# Substitutions in a minibinder against an XRE family transcriptional regulator

The target is an XRE family transcriptional regulator from Lactobacillales.

Target sequence: MSMGSILKSHRRRHGISQLQLADKLHISRQSISSWENDRAYPSLDNLIALSELYRISIDDLLKDNEELRDKIFRNQNRIKQYQKQLKHLDHELENGRLQEIT

Starting binder: SSEEEQKDLLKLAKRIRSRLINKFNKSKASKKIKKIRKFLLSEISSKISQMEAILASPDNPEDKFLDIMESAISDMKALKKLLQ

All structures and binding effects here are computed, and would need experiments to confirm them.

Round 1. After R15Q/K23Y, the binder is predicted to match the affinity of the starting design, which remains the incumbent, or best design so far. Binder position 15 trades its salt bridge with target Asp90 for a hydrogen bond and packing. The new Tyr23 keeps the lysine's contact with target Leu93, reaches Gly96, Arg97 and Leu98, and hydrogen bonds to the target backbone. Gains and losses may cancel, or both may be small.

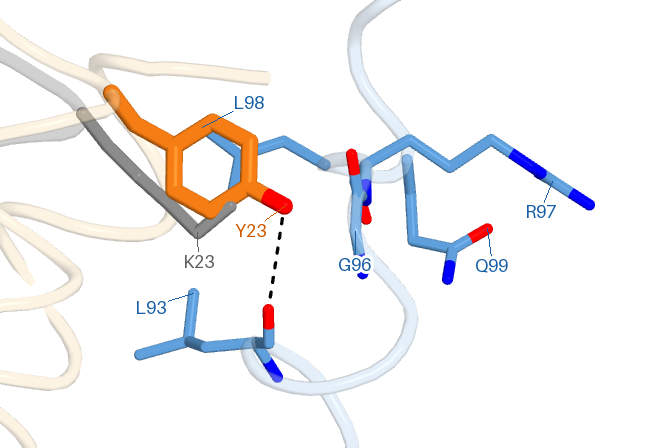
K23Y near target Leu93, Gly96 and Leu98, with the old side chain gray, the new one orange and target residues blue. Dashes in these pictures mark polar contacts in a single prediction; a bond that most other predictions lack is treated as absent in the text.

Round 2. With E5Q/K23Y/P58I, the binder is expected to bind far less avidly. In the incumbent, Glu5 rests on target Ile79, Lys23 on target Leu93 and Pro58 on target Gln30. The variant cannot be placed reliably on the target, so its contacts offer no explanation.

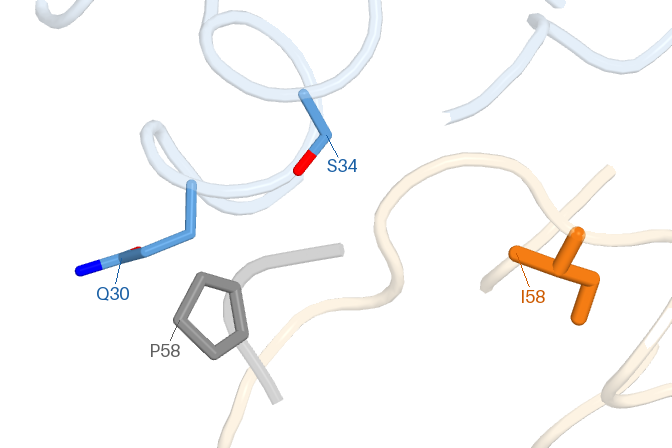
P58I laid onto the earlier design's pose, beside target Gln30 and Ser34.

Round 3. The R15E/K23H variant is computed to associate about as readily as the incumbent, which stays. Binder His23 packs against target Leu93 and hydrogen bonds to its backbone. Binder Glu15 replaces a salt bridge with a like charge beside target Asp90. Together with round 1, this suggests that the bridge from position 15 is dispensable.

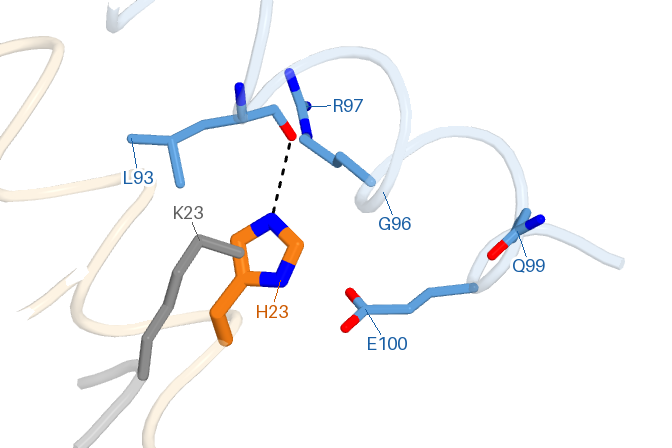
K23H beside target Leu93, Gly96 and Arg97.

Round 4. After E3A/K23Y, the binder shows a predicted gain in affinity, and both substitutions are carried forward. Binder Glu3 only grazes the target, whereas the backbones of Ala3 and its neighbor Ser2 hydrogen bond to target Asp45. Binder Glu5 no longer sits close to that like charge, and Tyr23 lies against target Gly96 and Leu98. Shedding an acid may help the start of the binder's first helix settle against the target, though neither substitution is tested alone.

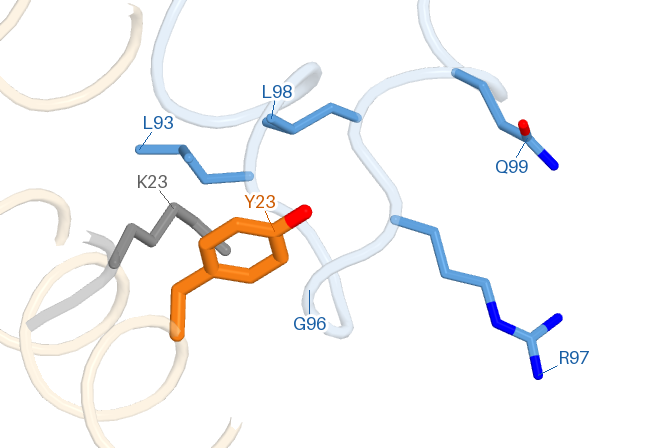
K23Y with target Leu93, Gly96, Arg97 and Leu98.

Round 5. With E5Q/D67E, the modelled binder binds more avidly and becomes the incumbent. Its Gln5 keeps the packing on target Ile79 and adds a hydrogen bond to target Gln76. In the binder's third helix, Glu67 gives up the aspartate's salt bridge with target Arg78. A neutral amide near the acidic target Asp45 plausibly outweighs that loss, but the effects cannot be separated.

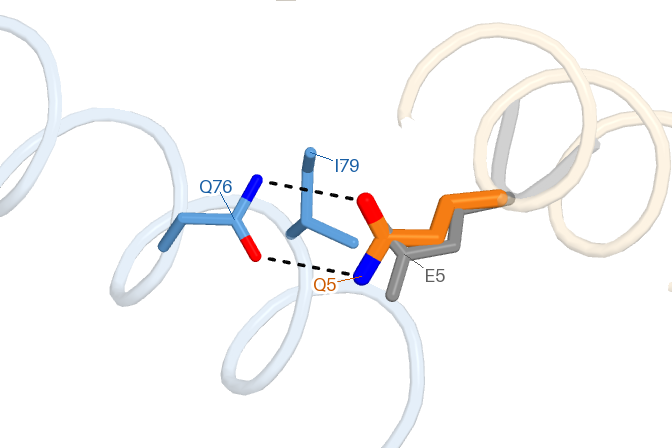
E5Q beside target Gln76 and Ile79.

Round 6. The I16V/S18R/P58I variant is predicted to associate far less readily. The incumbent's Ile16 nestles against target Leu86, Leu89 and Asp90, its Ser18 has no lasting contact, and its Pro58 now only brushes target His26 and Ile27. No dependable complex emerges for the variant, leaving the cause open.

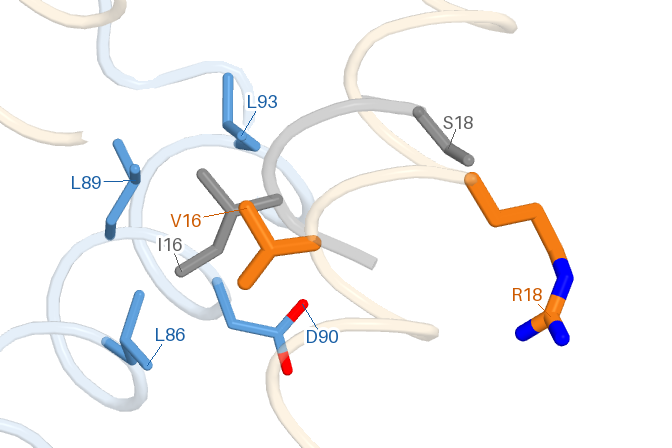
I16V/S18R with target Leu86, Leu89, Asp90 and Leu93.

Round 7. After I16V/P58I, the binder shows a large computed loss in affinity. Its placement is again uncertain, so the previous failure does not require S18R. Valine shortens an interface side chain, and replacing proline frees a loop backbone. Either could matter, but there are no trustworthy contacts to consult.

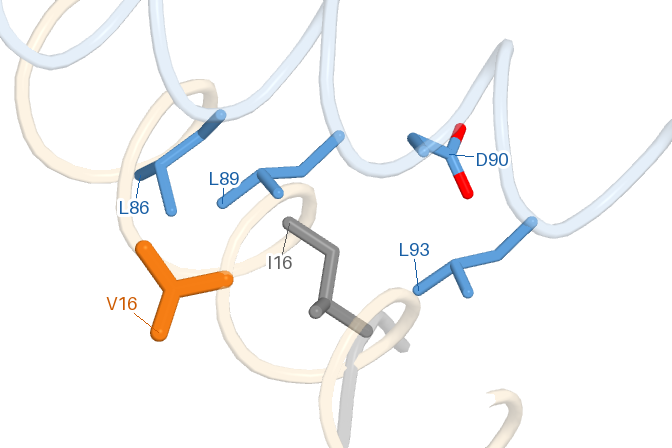
I16V laid onto the earlier design's pose, near target Leu86, Leu89 and Asp90.

Round 8. With I16V/R17H/P58I, the binder is expected to bind much less avidly. Binder Arg17 makes no steady contact in the incumbent, and histidine there does not rescue the other two substitutions. The binding arrangement remains unresolved.

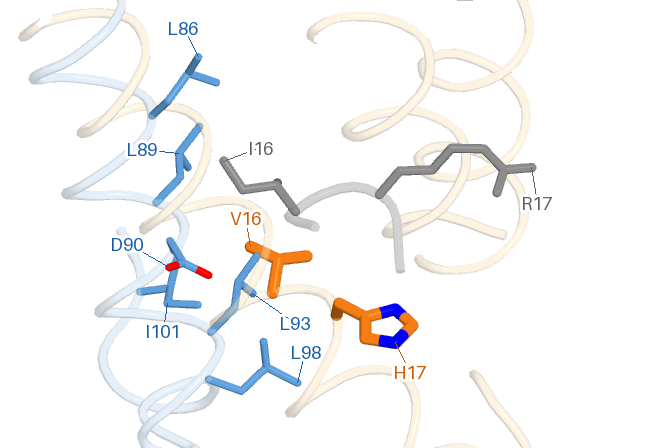
I16V/R17H laid onto the earlier design's pose, with target Leu86, Leu89, Leu93 and Leu98.

Round 9. The S1E/I16D/E67Y variant is modelled as associating far less readily. Binder positions 1 and 67 hardly reach the target before or after. Binder Asp16, however, puts a charge against target Leu86 and Leu89 and close to the like charge of Asp90. That is the likeliest cost, despite a new hydrogen bond to the target backbone. The binder's backbone bonds to target Asp45 also disappear.

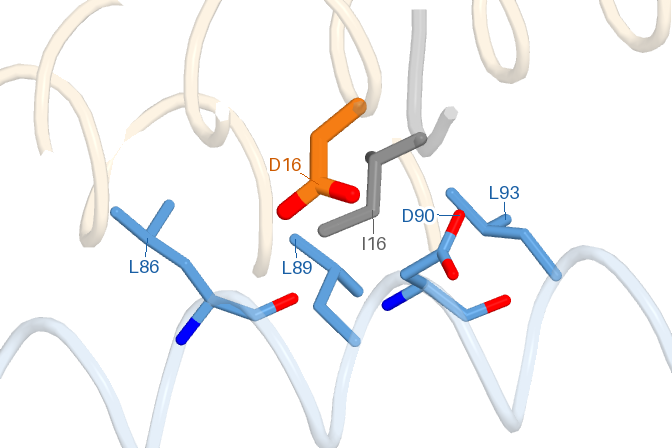
I16D among target Leu86, Leu89, Asp90 and Leu93.

Round 10. After A56K/P58I, predicted affinity falls steeply. The incumbent's Ala56, in the second helix, has no steady target contact, and the variant has no reliable bound position. Every unplaceable variant so far carries P58I, which casts suspicion on the loop change without isolating it.

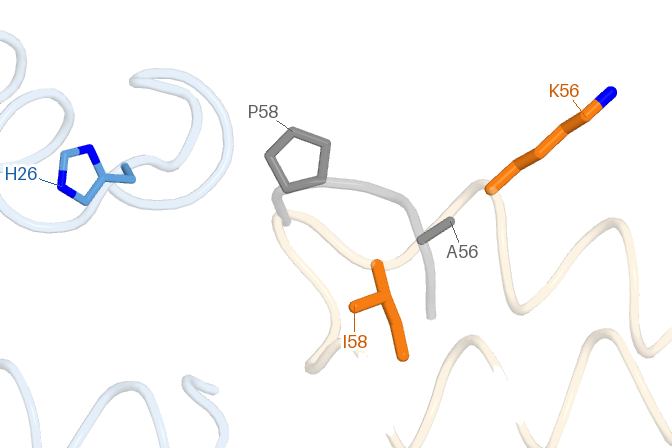
A56K/P58I laid onto the earlier design's pose, near target His26.

Round 11. With I16V/P58I/K77I, the binder is predicted to bind more avidly, and all three substitutions enter the incumbent. Binder Val16 keeps the isoleucine's partners, and Ile58 packs against target His26 and Ile27. Binder Ile77 loses the lysine's hydrogen bond to target Gln85 but stays on target Leu89. Only K77I separates this variant from round 7, so it makes the difference in this background. A nonpolar side chain probably suits that leucine better, though the contacts hardly explain so large a reversal.

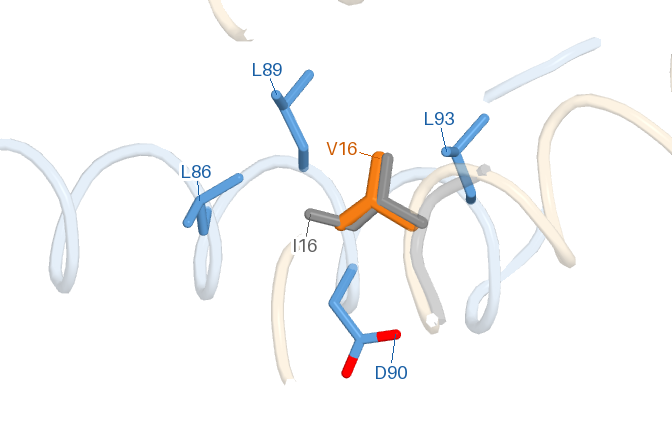
I16V against target Leu86, Leu89, Asp90 and Leu93.

Round 12. The D63K/E70V variant is computed to associate far less readily. Binder Asp63 forms salt bridges with target Lys71 and Arg78 and a hydrogen bond with target Asn75; lysine keeps none of these and brings positive charge to a positive patch. Binder Val70 still touches target Tyr82 but cannot make the glutamate's hydrogen bond. Both losses may contribute.

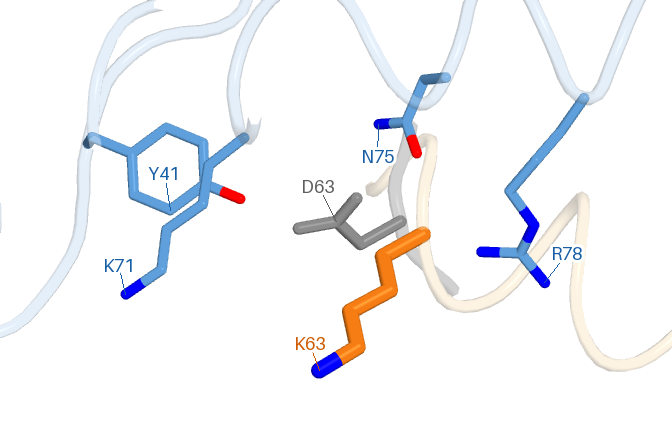
D63K near target Tyr41, Lys71, Asn75 and Arg78.

Round 13. After L9F/L66N, the binder shows a large predicted loss in affinity. Both original leucines pack against target Ile79 and Tyr82, among other residues. In the variant the binder shifts, its Phe9 retaining only target Gln83 and its Asn66 only target Ile79. Extra bulk at one position and polarity at the other probably disrupt a shared hydrophobic patch.

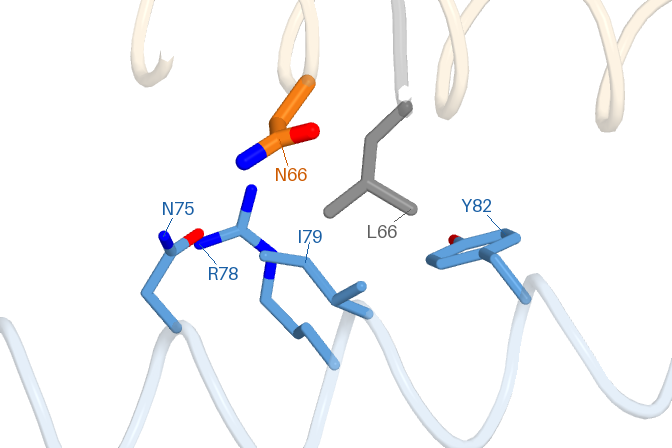
L66N beside target Asn75, Arg78, Ile79 and Tyr82.

Round 14. With R19K/L66E, the binder is expected to bind far less avidly. Binder Lys19 preserves the arginine's salt bridges with target Asp90 and Glu94. Binder Glu66 gains a bridge to target Arg78, but of the leucine's packing it keeps only that on target Tyr82. As in round 13, lost nonpolar contact at position 66 is a likely cause, and a new charge pair does not appear to repay it.

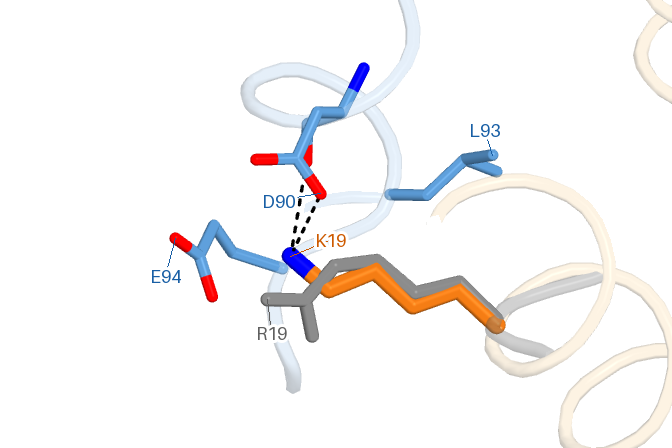
R19K with the old binder laid onto the new pose, near target Asp90, Leu93 and Glu94.

Round 15. The S1N/L12Q variant is predicted to associate much less readily. Binder position 1 only skims target Asp45 either way. Binder Leu12 spans target Gln83, Leu86 and Lys87, whereas glutamine holds only the leucine. Thinner packing here seems the better explanation, although some contacts elsewhere also lapse.

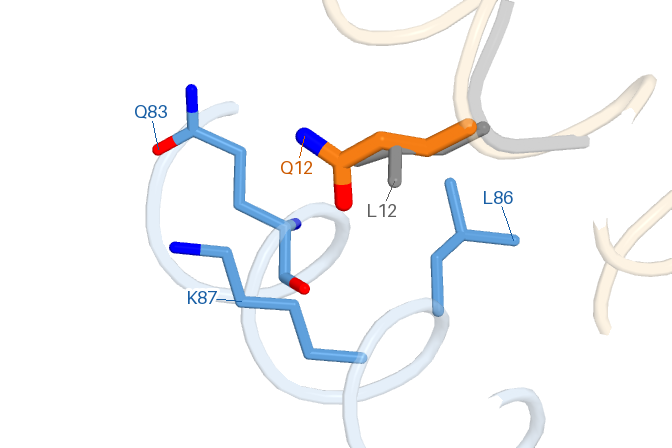
L12Q beside target Gln83, Leu86 and Lys87.

Round 16. After Q5R/R19N/E70K, computed affinity drops. Binder Arg5 loses the hydrogen bond to target Gln76, and binder Lys70 loses the one to target Tyr82. The short, neutral Asn19 hydrogen bonds to target Asp90 but forfeits the salt bridges with it and target Glu94. Each position retains some packing, which may limit the damage.

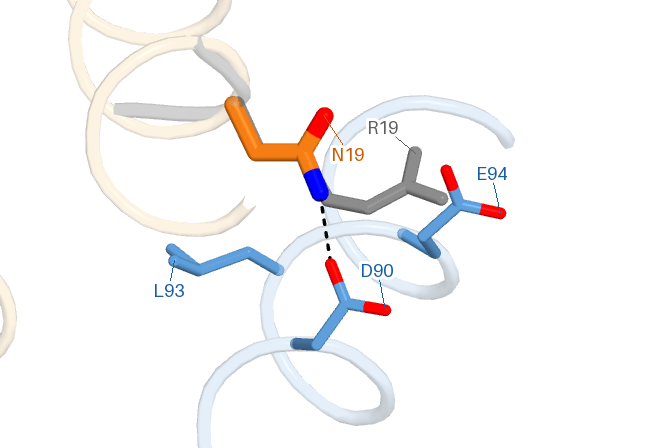
R19N near target Asp90, Leu93 and Glu94.

Round 17. With S2V/I58M, the modelled binder binds much as before, and the incumbent stays. Binder Val2 keeps the backbone hydrogen bond to target Asp45 and exchanges the serine's side-chain bond for packing on target Leu44 and Asp45. Binder Met58 covers target His26 and Ile27 and extends to Ser28. Touching more of the target does not necessarily improve a design.

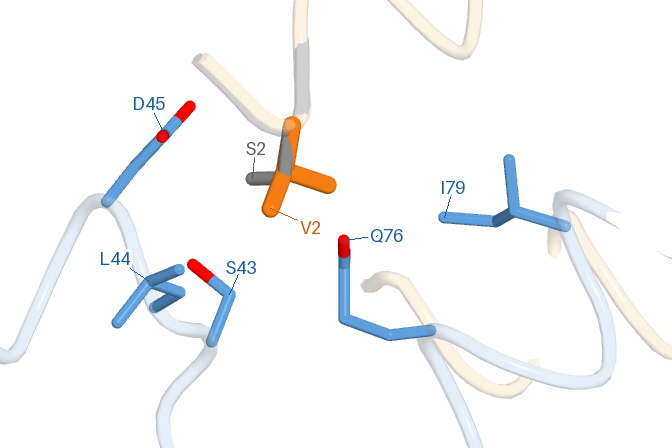
S2V beside target Ser43, Leu44 and Asp45.

Round 18. The D63N/Q84V variant is predicted to associate less readily. Binder Asn63 hydrogen bonds to target Asn75 and Tyr41 but lacks the salt bridges with target Lys71 and Arg78. Binder position 84 loses only a glancing contact with target Leu98. Since asparagine is close to aspartate in shape, this result and round 12 both point to the value of the negative charge.

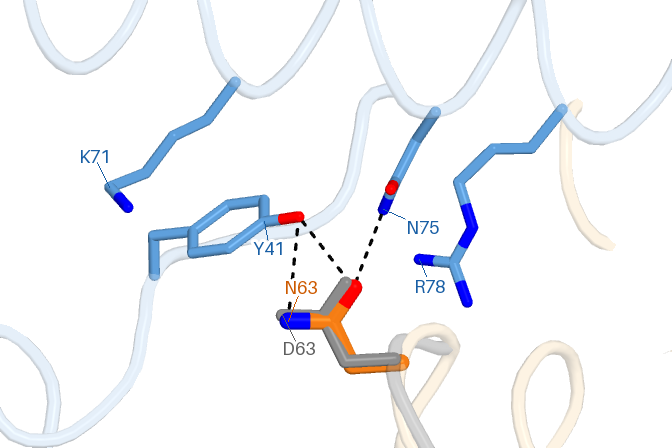
D63N among target Tyr41, Lys71, Asn75 and Arg78.

The best design is the incumbent from round 11. It carries E3A/E5Q/I16V/K23Y/P58I/D67E/K77I, has a confidently modelled interface, and is predicted to bind far better than the starting binder.

Final binder: SSAEQQKDLLKLAKRVRSRLINYFNKSKASKKIKKIRKFLLSEISSKISQMEAILASIDNPEDKFLEIMESAISDMIALKKLLQ

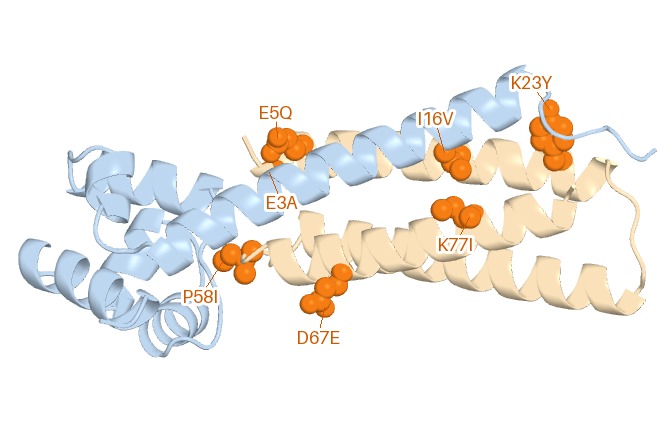
The whole final complex, with the target pale blue, the binder pale orange and side chains that differ from the start as orange spheres.

The predictions favor a binder whose first and third helices lay nonpolar side chains along the target's helical face from Ile79 through Tyr82, Leu86 and Leu89 to Leu93. Leucine is favored at binder positions 9, 12 and 66, with valine or isoleucine at 16. Isoleucine at 77 is favored alongside binder Val16 and Ile58, a pair that fares badly without it. Binder Leu20, Met69, Ile73 and Met76 complete this surface but are never varied.

Around that core, the predictions favor matched polar groups: aspartate at binder position 63 for target Lys71 and Arg78, a long positive side chain at 19 for target Asp90 and Glu94, glutamine at 5 for target Gln76, and glutamate at 70 for target Tyr82. At the ends of the first helix, binder Ala3 offers its backbone to target Asp45, and binder Tyr23 covers target Leu93 and Leu98. Binder positions 2 and 15 appear tolerant.

The changes to avoid are polar or charged side chains at binder positions 12, 16 and 66, extra bulk at 9, and removal or reversal of the charge at 63. Because every round combines substitutions, these preferences are inferences, and each may depend on the rest of the sequence.